# Mutating a nanobody against a halobacterial MarR regulator

The starting design is a 125-residue nanobody (VHH), modelled against a MarR family transcriptional regulator from Halobacteria.

Target sequence: MSTSERRLTVPNEIASPQAKLVYLAVHVTDEPTVTRLQQLLGLSKLTLLPLLASLDDRDLVRRTEDGYVGR

Starting design: QVQLVESGGGLVQAGGSLRLSCAASGSISDILLMGWYRQAPGKQRELVAAINIFGNTNYADSVKGRFTISRGNAKNTVYLQMNSLSVEDTAVYYCAALAAQPTVTIRGGEDFNYWGQGTQVTVSS

In silico complex, binder last:
């Protein structure tokens, strides 16, 4: 995968700091699997999966076969 | 912008302890996660410990029970208390931060968007 540098505007509709944290982690992580995100963020699946689902519903991340990707 | 400055590295005997500090400056109210990585010669950089703004922590298996990450009262400082050090802990230790700002620059291949310059920890036997 090529090295890239990009600008990301954090959407204002993400009101929760916890949701912002997850959103950013998905965008900065090379392979944002659920396991990798748990390790990085120190969150359980019980906490992490609903946050990812909410962001996915709002088209801010997208579920992939093994994890997520930023939208 | 966030700037990170590590301190507290140095030479220590095996079995000893060190405490690393990382001071953040700039737009620090946007920091959501801080952590410590290390890189030994010839090895890839690895996450050692991380702490988020809610106090949740995570540790590499190799340091669990020996290292403790904590935050200072002002949210702009993190500490890594390293106990029971061994030669295998010798590395350059980096502070890192993930900060949410209206616009952020993201570089591929990095888990955090801000990095310090590193501090050397050397454990002698």
């Amino acid at each position: 995968m090529s090295t890239s540098e990009r600008r990301l505007t954090v959407p204002n509709e993400i009101a929760s700091p916890q949701a912002k944290l997850v959103y950013l982690a998905v965008h900065v992580t090379d392979e944002p699997t659920v396991t990798r995100l748990q390790q990085l963020l120190g969150l359980s699946k019980l906490t992490l999966l609903p946050l990812l689902a909410s962001l996915d519903d709002r088209d801010l991340v997208r579920r992939t076969e093994d994890g997520y990707v930023g939208r | 912008q966030v700037q990170l400055v590590e301190s507290g590295g140095g030479l220590v005997q095996a079995g000893g302890s060190l405490r690393l500090s990382c001071a953040a400056s700039g737009s620090i109210s946007d920091i959501l996660l801080m952590g410590w990585y290390r890189q030994a010669p010839g090895k890839q950089r690895e996450l050692v410990a991380a702490i988020n703004i809610f106090g949740n922590t995570n540790y590499a298996d190799s340091v669990k029970g020996r290292f403790t990450i904590s935050r200072g009262n002002a949210k702009n400082t993190v500490y890594l208390q390293m106990n029971s050090l061994s030669v295998e802990d010798t590395a350059v230790y980096y502070c890192a931060a993930l900060a949410a700002q209206p616009t952020v620059t993201i570089r591929g291949g990095e888990d955090f968007n801000y990095w310090g310059q590193g501090t050397q920890v050397t454990v002698s036997s």

The binder's CDR3 loop runs alongside a target strand, where its P102, V104 and I106 form backbone hydrogen bonds with target V10, L8 and R6. Binder L32 and L33 in CDR1, with L98 and F112 in CDR3, cover a hydrophobic helical surface that includes target L21, L24, V28 and L40. CDR2 adds hydrogen bonds to the backbone of target Q39 and L41.

Every structure here, and every verdict on whether binding rises, falls or holds, is computed rather than measured.

## N56Q

Which direction does binding move with N56Q?

Prediction: Nowhere; it stays about flat. In CDR2, N56 rests against target G42, while the longer glutamine only grazes G42 and L43. Either amide appears acceptable beside this target loop, and the starting design remains the best design so far.

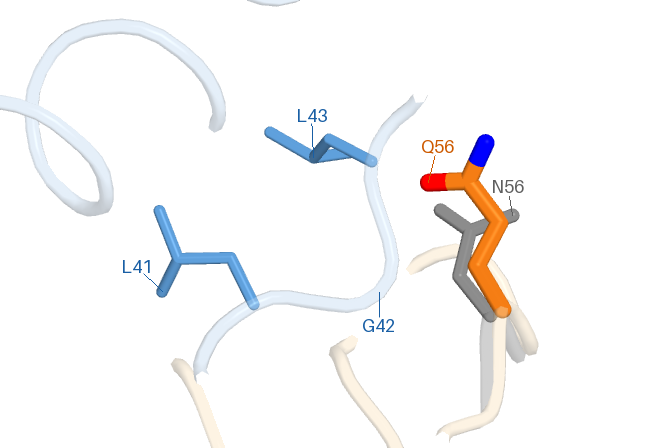
N56Q beside target L41, G42 and L43, with the old side chain gray, the new one orange and target residues blue. Each close-up shows one of several predicted models, with close polar atoms joined by dashes; some don't hold up in repeat predictions, and the text doesn't count them.

## P102L

How does the P102L mutant bind compared with the best design so far?

Prediction: It binds about equally well. Leucine keeps the backbone hydrogen bond that proline makes from CDR3 to target V10, suggesting that the main chain does the work here. Proline stays.

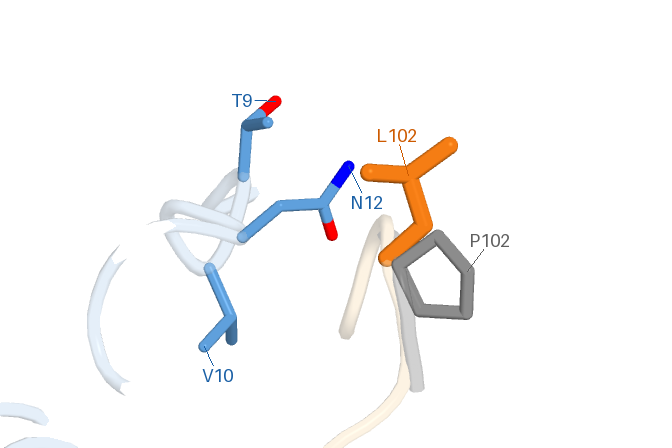
P102L near target T9, V10 and N12.

## T105M

Before T105M goes on the order sheet, does it hurt binding?

Prediction: No, it is essentially neutral. This CDR3 threonine touches target E5, and methionine reaches R6 and R7 as well. Extra contact from a flexible side chain need not bring a gain, and the mutation is set aside.

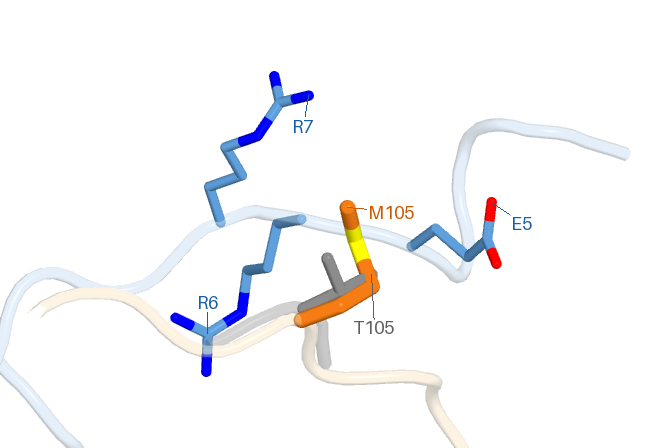
T105M alongside target E5, R6 and R7.

## F54Y + T103V

How would binding shift if the binder took on F54Y + T103V?

Prediction: It would probably not shift. In CDR2, tyrosine stays against target Q18 and adds a hydrogen bond to its backbone, but gives up phenylalanine's contact with P17. In CDR3, valine meets target R7 as the similarly shaped threonine does. Neither mutation is kept.

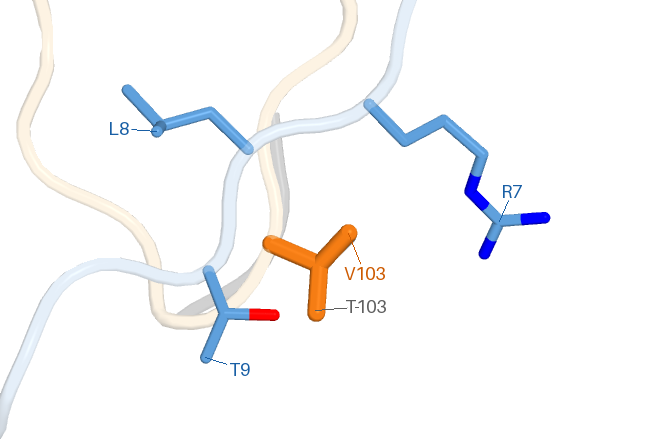
T103V with target R7, L8 and T9.

## Q101H

Would Q101H strengthen the binder's grip?

Prediction: No, binding stays roughly where it is. Glutamine and histidine both merely brush target V10, so this CDR3 side chain seems to have little to engage. Histidine is not adopted.

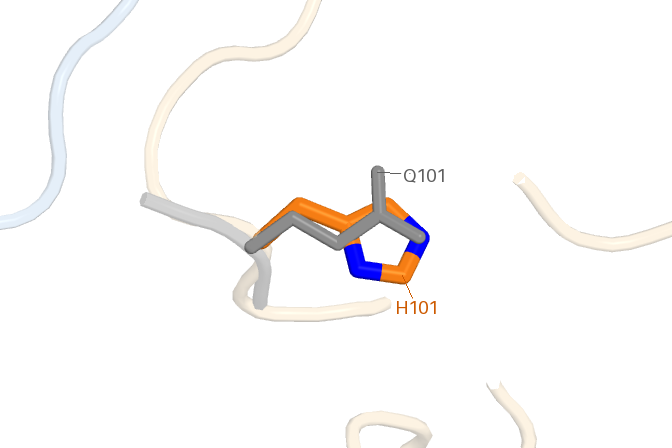
Q101H, with no target residue near enough to be drawn.

## I106Q

Is I106Q favourable or unfavourable for binding?

Prediction: Unfavourable. In CDR3, I106 nestles among target R6, L8, H27 and V28, between the strand and a helix. The mutant cannot be placed reliably, so its contacts are unknown. A plausible reading is that a polar amide sheds water at a cost that this largely nonpolar site cannot repay. The mutation is rejected.

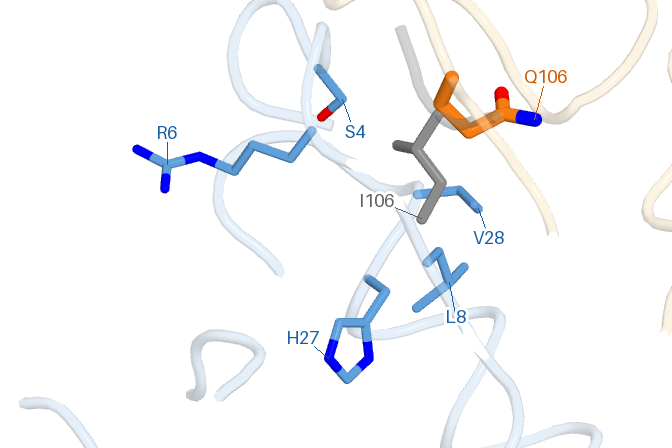
I106Q among target S4, R6, L8, H27 and V28.

## T105V + I106V

Which way does binding move with T105V + I106V?

Prediction: It stays about level. Binder V105 keeps target E5 and adds R7. The shorter V106 holds target R6, L8 and V28 but loses H27, and binder G108 loses its backbone bond to target S4. These changes may cancel, or each may matter little. The pair is dropped.

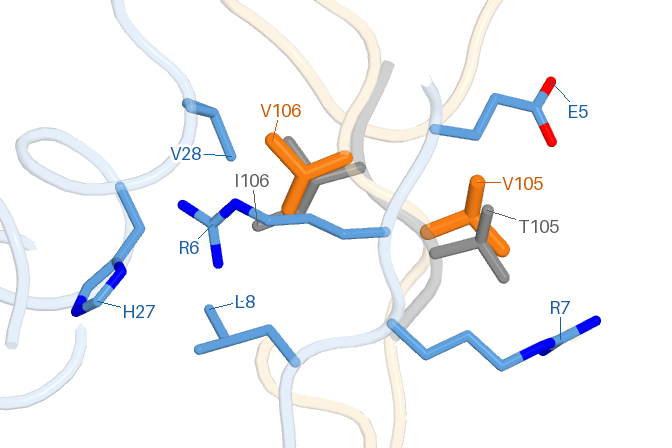
T105V + I106V with target E5, R6, R7, L8, H27 and V28.

## N52Y + I106L

How does the N52Y + I106L mutant compare with the best design so far?

Prediction: It binds far more weakly. No dependable structure emerges for this complex. Tyrosine may disrupt the hydrogen bond from N52 in CDR2 to the backbone of target L41, and leucine's different branching may fit poorly between target L8 and V28. The two effects cannot be separated, and both mutations are discarded.

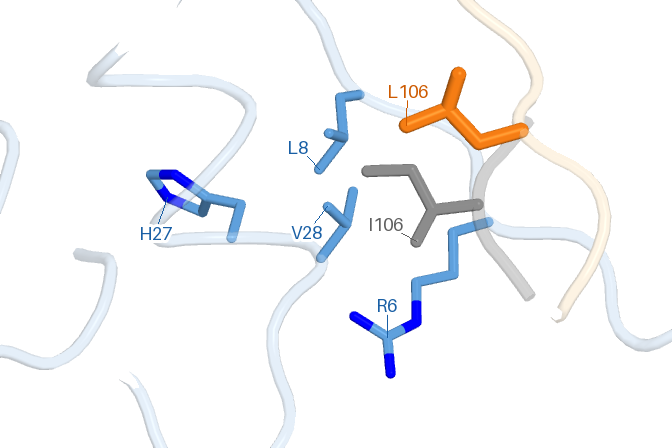
I106L amid target R6, L8, H27 and V28.

## I106W

Before we order I106W, does it harm binding?

Prediction: No, it actually helps. Tryptophan retains the backbone bond to target R6 and the contacts with R6, L8, H27 and V28, and adds R7. Its broad ring probably fills the space between strand and helix more fully.

The neighbours adjust. Binder V104 shifts its side-chain contact from target L8 to L24, and binder T105 reaches target R7. Binder L98 loses target V28, and binder R107 loses its salt bridge to target E5. This mutant becomes the best design so far.

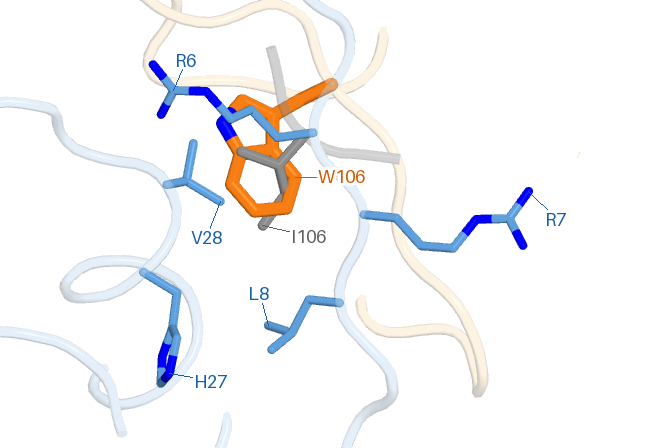
I106W with target R6, R7, L8, H27 and V28.

## R107T + D111F

What would happen to binding with R107T + D111F?

Prediction: It would likely weaken. In the current model, binder D111 in CDR3 forms a salt bridge with target R36 and touches L40; phenylalanine lies against target L24 and V28 instead. Binder position 107 swaps target T3 for E5.

Contacts shift in the other loops too: binder L33 leaves target L40, and binder N58 loses its hydrogen bond to target Q39. Removing the charge pair may unsettle the pose, though neither mutation is tested alone. Neither is kept.

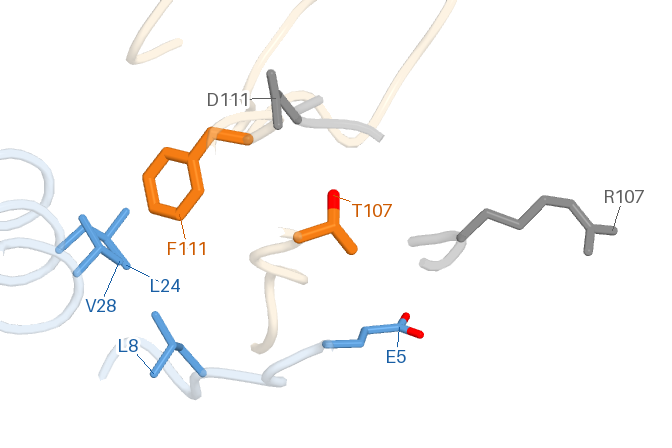
R107T + D111F near target E5, L8, L24 and V28, with the old binder laid onto the new pose.

## N56Y

Would N56Y tighten the binder's hold?

Prediction: No, it weakens the hold greatly. Asparagine, in the current design, and tyrosine both contact target G42 and L43, so the contacts do not explain the drop. Since glutamine is tolerated in the starting design, a bulky ring may be what this CDR2 position handles poorly. N56 stays.

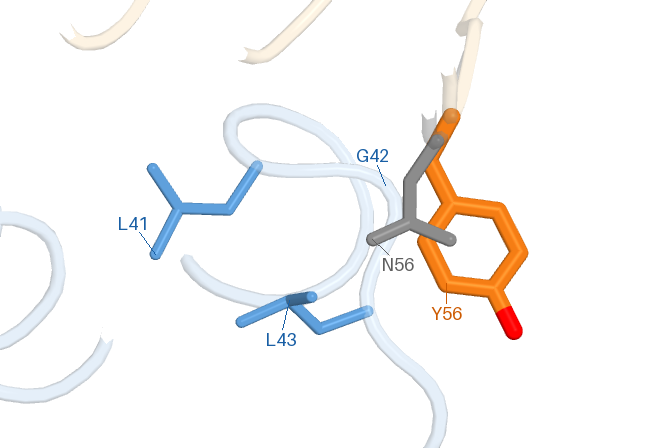
N56Y beside target L41, G42 and L43.

## L32Y + G109W

Does L32Y + G109W count as favourable or unfavourable?

Prediction: Strongly unfavourable. Binder L32 lies against target K20 and L21, while the backbone of G109 in CDR3 hydrogen-bonds to target D30. The mutant's placement is too uncertain to interpret. Tyrosine could crowd the helix, or tryptophan could prevent a bend that glycine allows. Both are left behind.

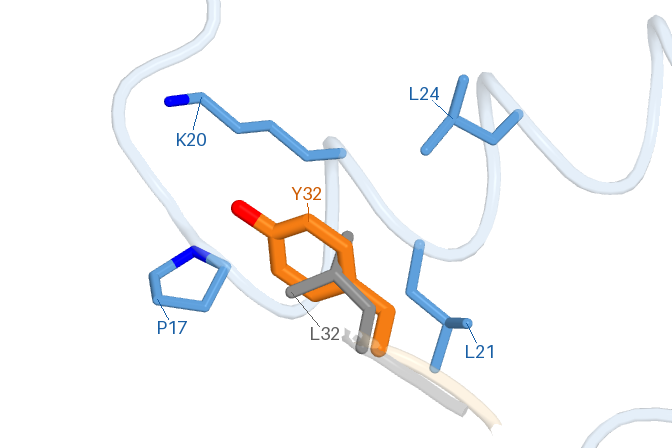
L32Y near target P17, K20, L21 and L24.

## Q101E + G108P

In which direction does Q101E + G108P take binding?

Prediction: Upward. Glutamate, like glutamine, only skims target V10. Further along CDR3, proline trades glycine's backbone bond with target S4 for contact with R6. Its ring may steady the loop in the bound shape, but the new charge at 101 could also contribute. Both mutations join W106 in the best design so far.

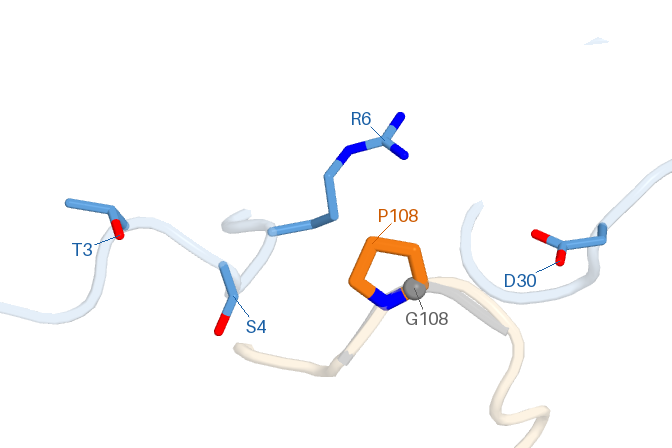
G108P with target T3, S4, R6 and D30.

## A50V + T105Y

How does the A50V + T105Y mutant bind relative to the best design so far?

Prediction: It binds more tightly. In CDR2, alanine hardly reaches target L40, whereas valine settles against it. Binder Y105 spans target E5 and R7, where threonine meets only R7, and binder L33 gains target L21 and L41. Fuller packing is a likely explanation, although either mutation could be responsible. Both are carried forward.

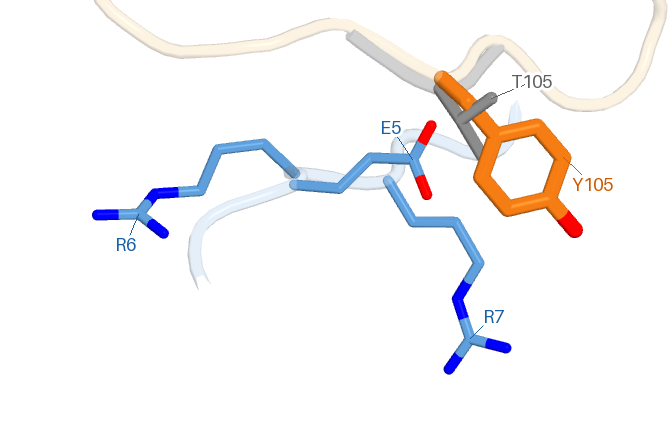
T105Y alongside target E5, R6 and R7.

## W106I + D111G

Before W106I + D111G is ordered, does it cost any binding?

Prediction: Yes, binding suffers badly. Isoleucine keeps the backbone bond to target R6 and picks up H27, but loses R7 and L8. Glycine forms a backbone bond with target V28 while giving up aspartate's salt bridge to R36 and contact with L40. Binder G109 also loses its bond to target D30. Both mutations plausibly contribute, and neither is retained.

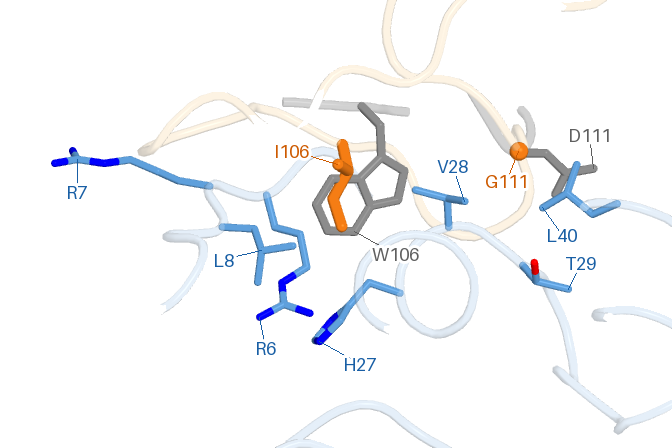
W106I + D111G with target R6, R7, L8, H27, V28, T29 and L40.

## T103S + R107S

How would binding respond to T103S + R107S?

Prediction: It would likely weaken. Binder T103 leans on target R7, while serine, lacking the methyl group, only grazes L8 and T9. Binder position 107 has just a glancing contact with target S2 either way. Lost packing is the visible change, but removing arginine's charge may matter too. The pair is rejected.

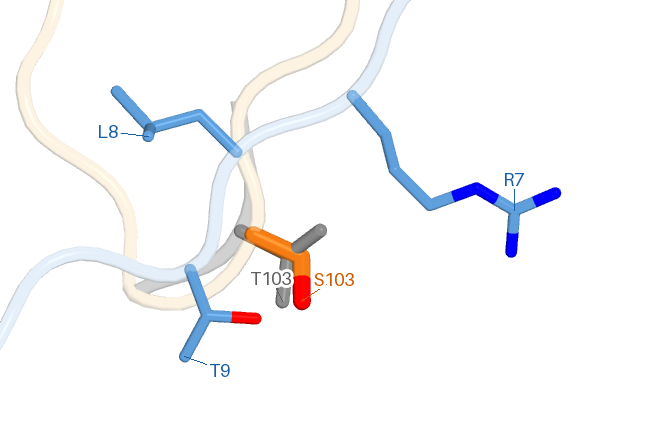
T103S near target R7, L8 and T9.

## F54T

Would F54T give the binder a firmer grip?

Prediction: No, binding stays about the same. Phenylalanine covers target P17 and Q18, whereas threonine scarcely reaches Q18, and binder N56 loses target G42. The aromatic ring in CDR2 apparently contributes little overall. With no gain from replacing it, F54 stays.

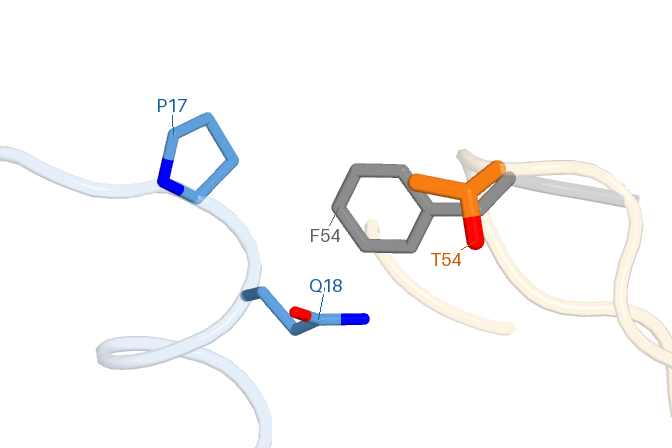
F54T beside target P17 and Q18.

## V50A + W106L

Is V50A + W106L favourable or unfavourable for binding?

Prediction: Very unfavourable. Alanine draws back from target L40. Leucine preserves the backbone bond to target R6, but of tryptophan's packing partners, R6, R7, L8 and V28, it keeps only V28. Binder L33 loses target L21 and L41, and binder V104 loses target L24. Both sites seem underfilled, though their shares of the loss are unknown. Neither mutation is kept.

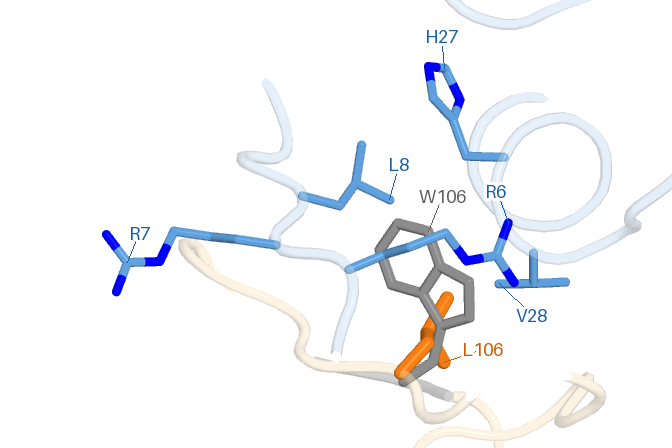
W106L among target R6, R7, L8, H27 and V28.

## A50V + Q101E + T105Y + I106W + G108P

These mutations make up the best design overall. It is predicted to bind far better than the starting design, and its interface is modelled with confidence.

Final design: QVQLVESGGGLVQAGGSLRLSCAASGSISDILLMGWYRQAPGKQRELVAVINIFGNTNYADSVKGRFTISRGNAKNTVYLQMNSLSVEDTAVYYCAALAAEPTVYWRPGEDFNYWGQGTQVTVSS

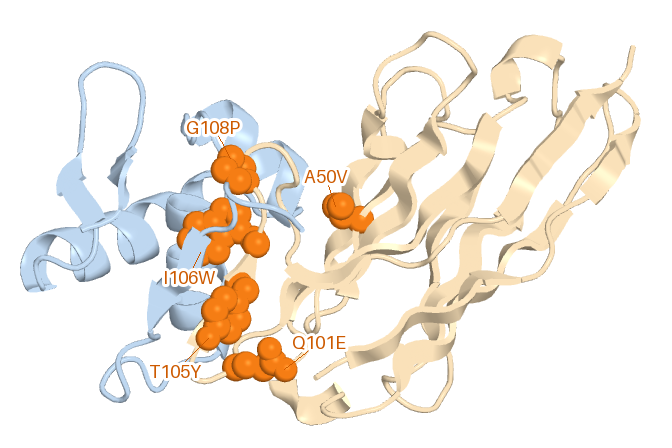
The whole final complex, with the target pale blue, the binder pale orange and the side chains that differ from the start as orange spheres.

## What does this target want from a binder?

The predictions favour a CDR3 whose backbone pairs with target V10, L8 and R6 through positions 102, 104 and 106. At 106 they prefer a large aromatic side chain between the target's strand and helix: I106W is the only gain traced to a single mutation. They also favour V50 against target L40 together with Y105 across target E5 and R7, and P108 together with E101, each supported only as a pair.

Around this core, the preferred models keep hydrophobic binder residues L32, L33, L98 and F112 on the helices. They also keep binder T103 against target R7, the acidic D111 opposite target R36, and hydrogen bonds from binder N52, N58 and G109, although none of these is shown to be essential alone. Binder positions 54, 101 and 102 tolerate the replacements tried.

The predictions argue against glutamine at 106 and tyrosine at 56. With less certainty about which mutation is to blame, they also discourage shrinking W106, removing the charge at 111, trimming 103 and 107 to serine, and placing large rings at 32, 52 or 109.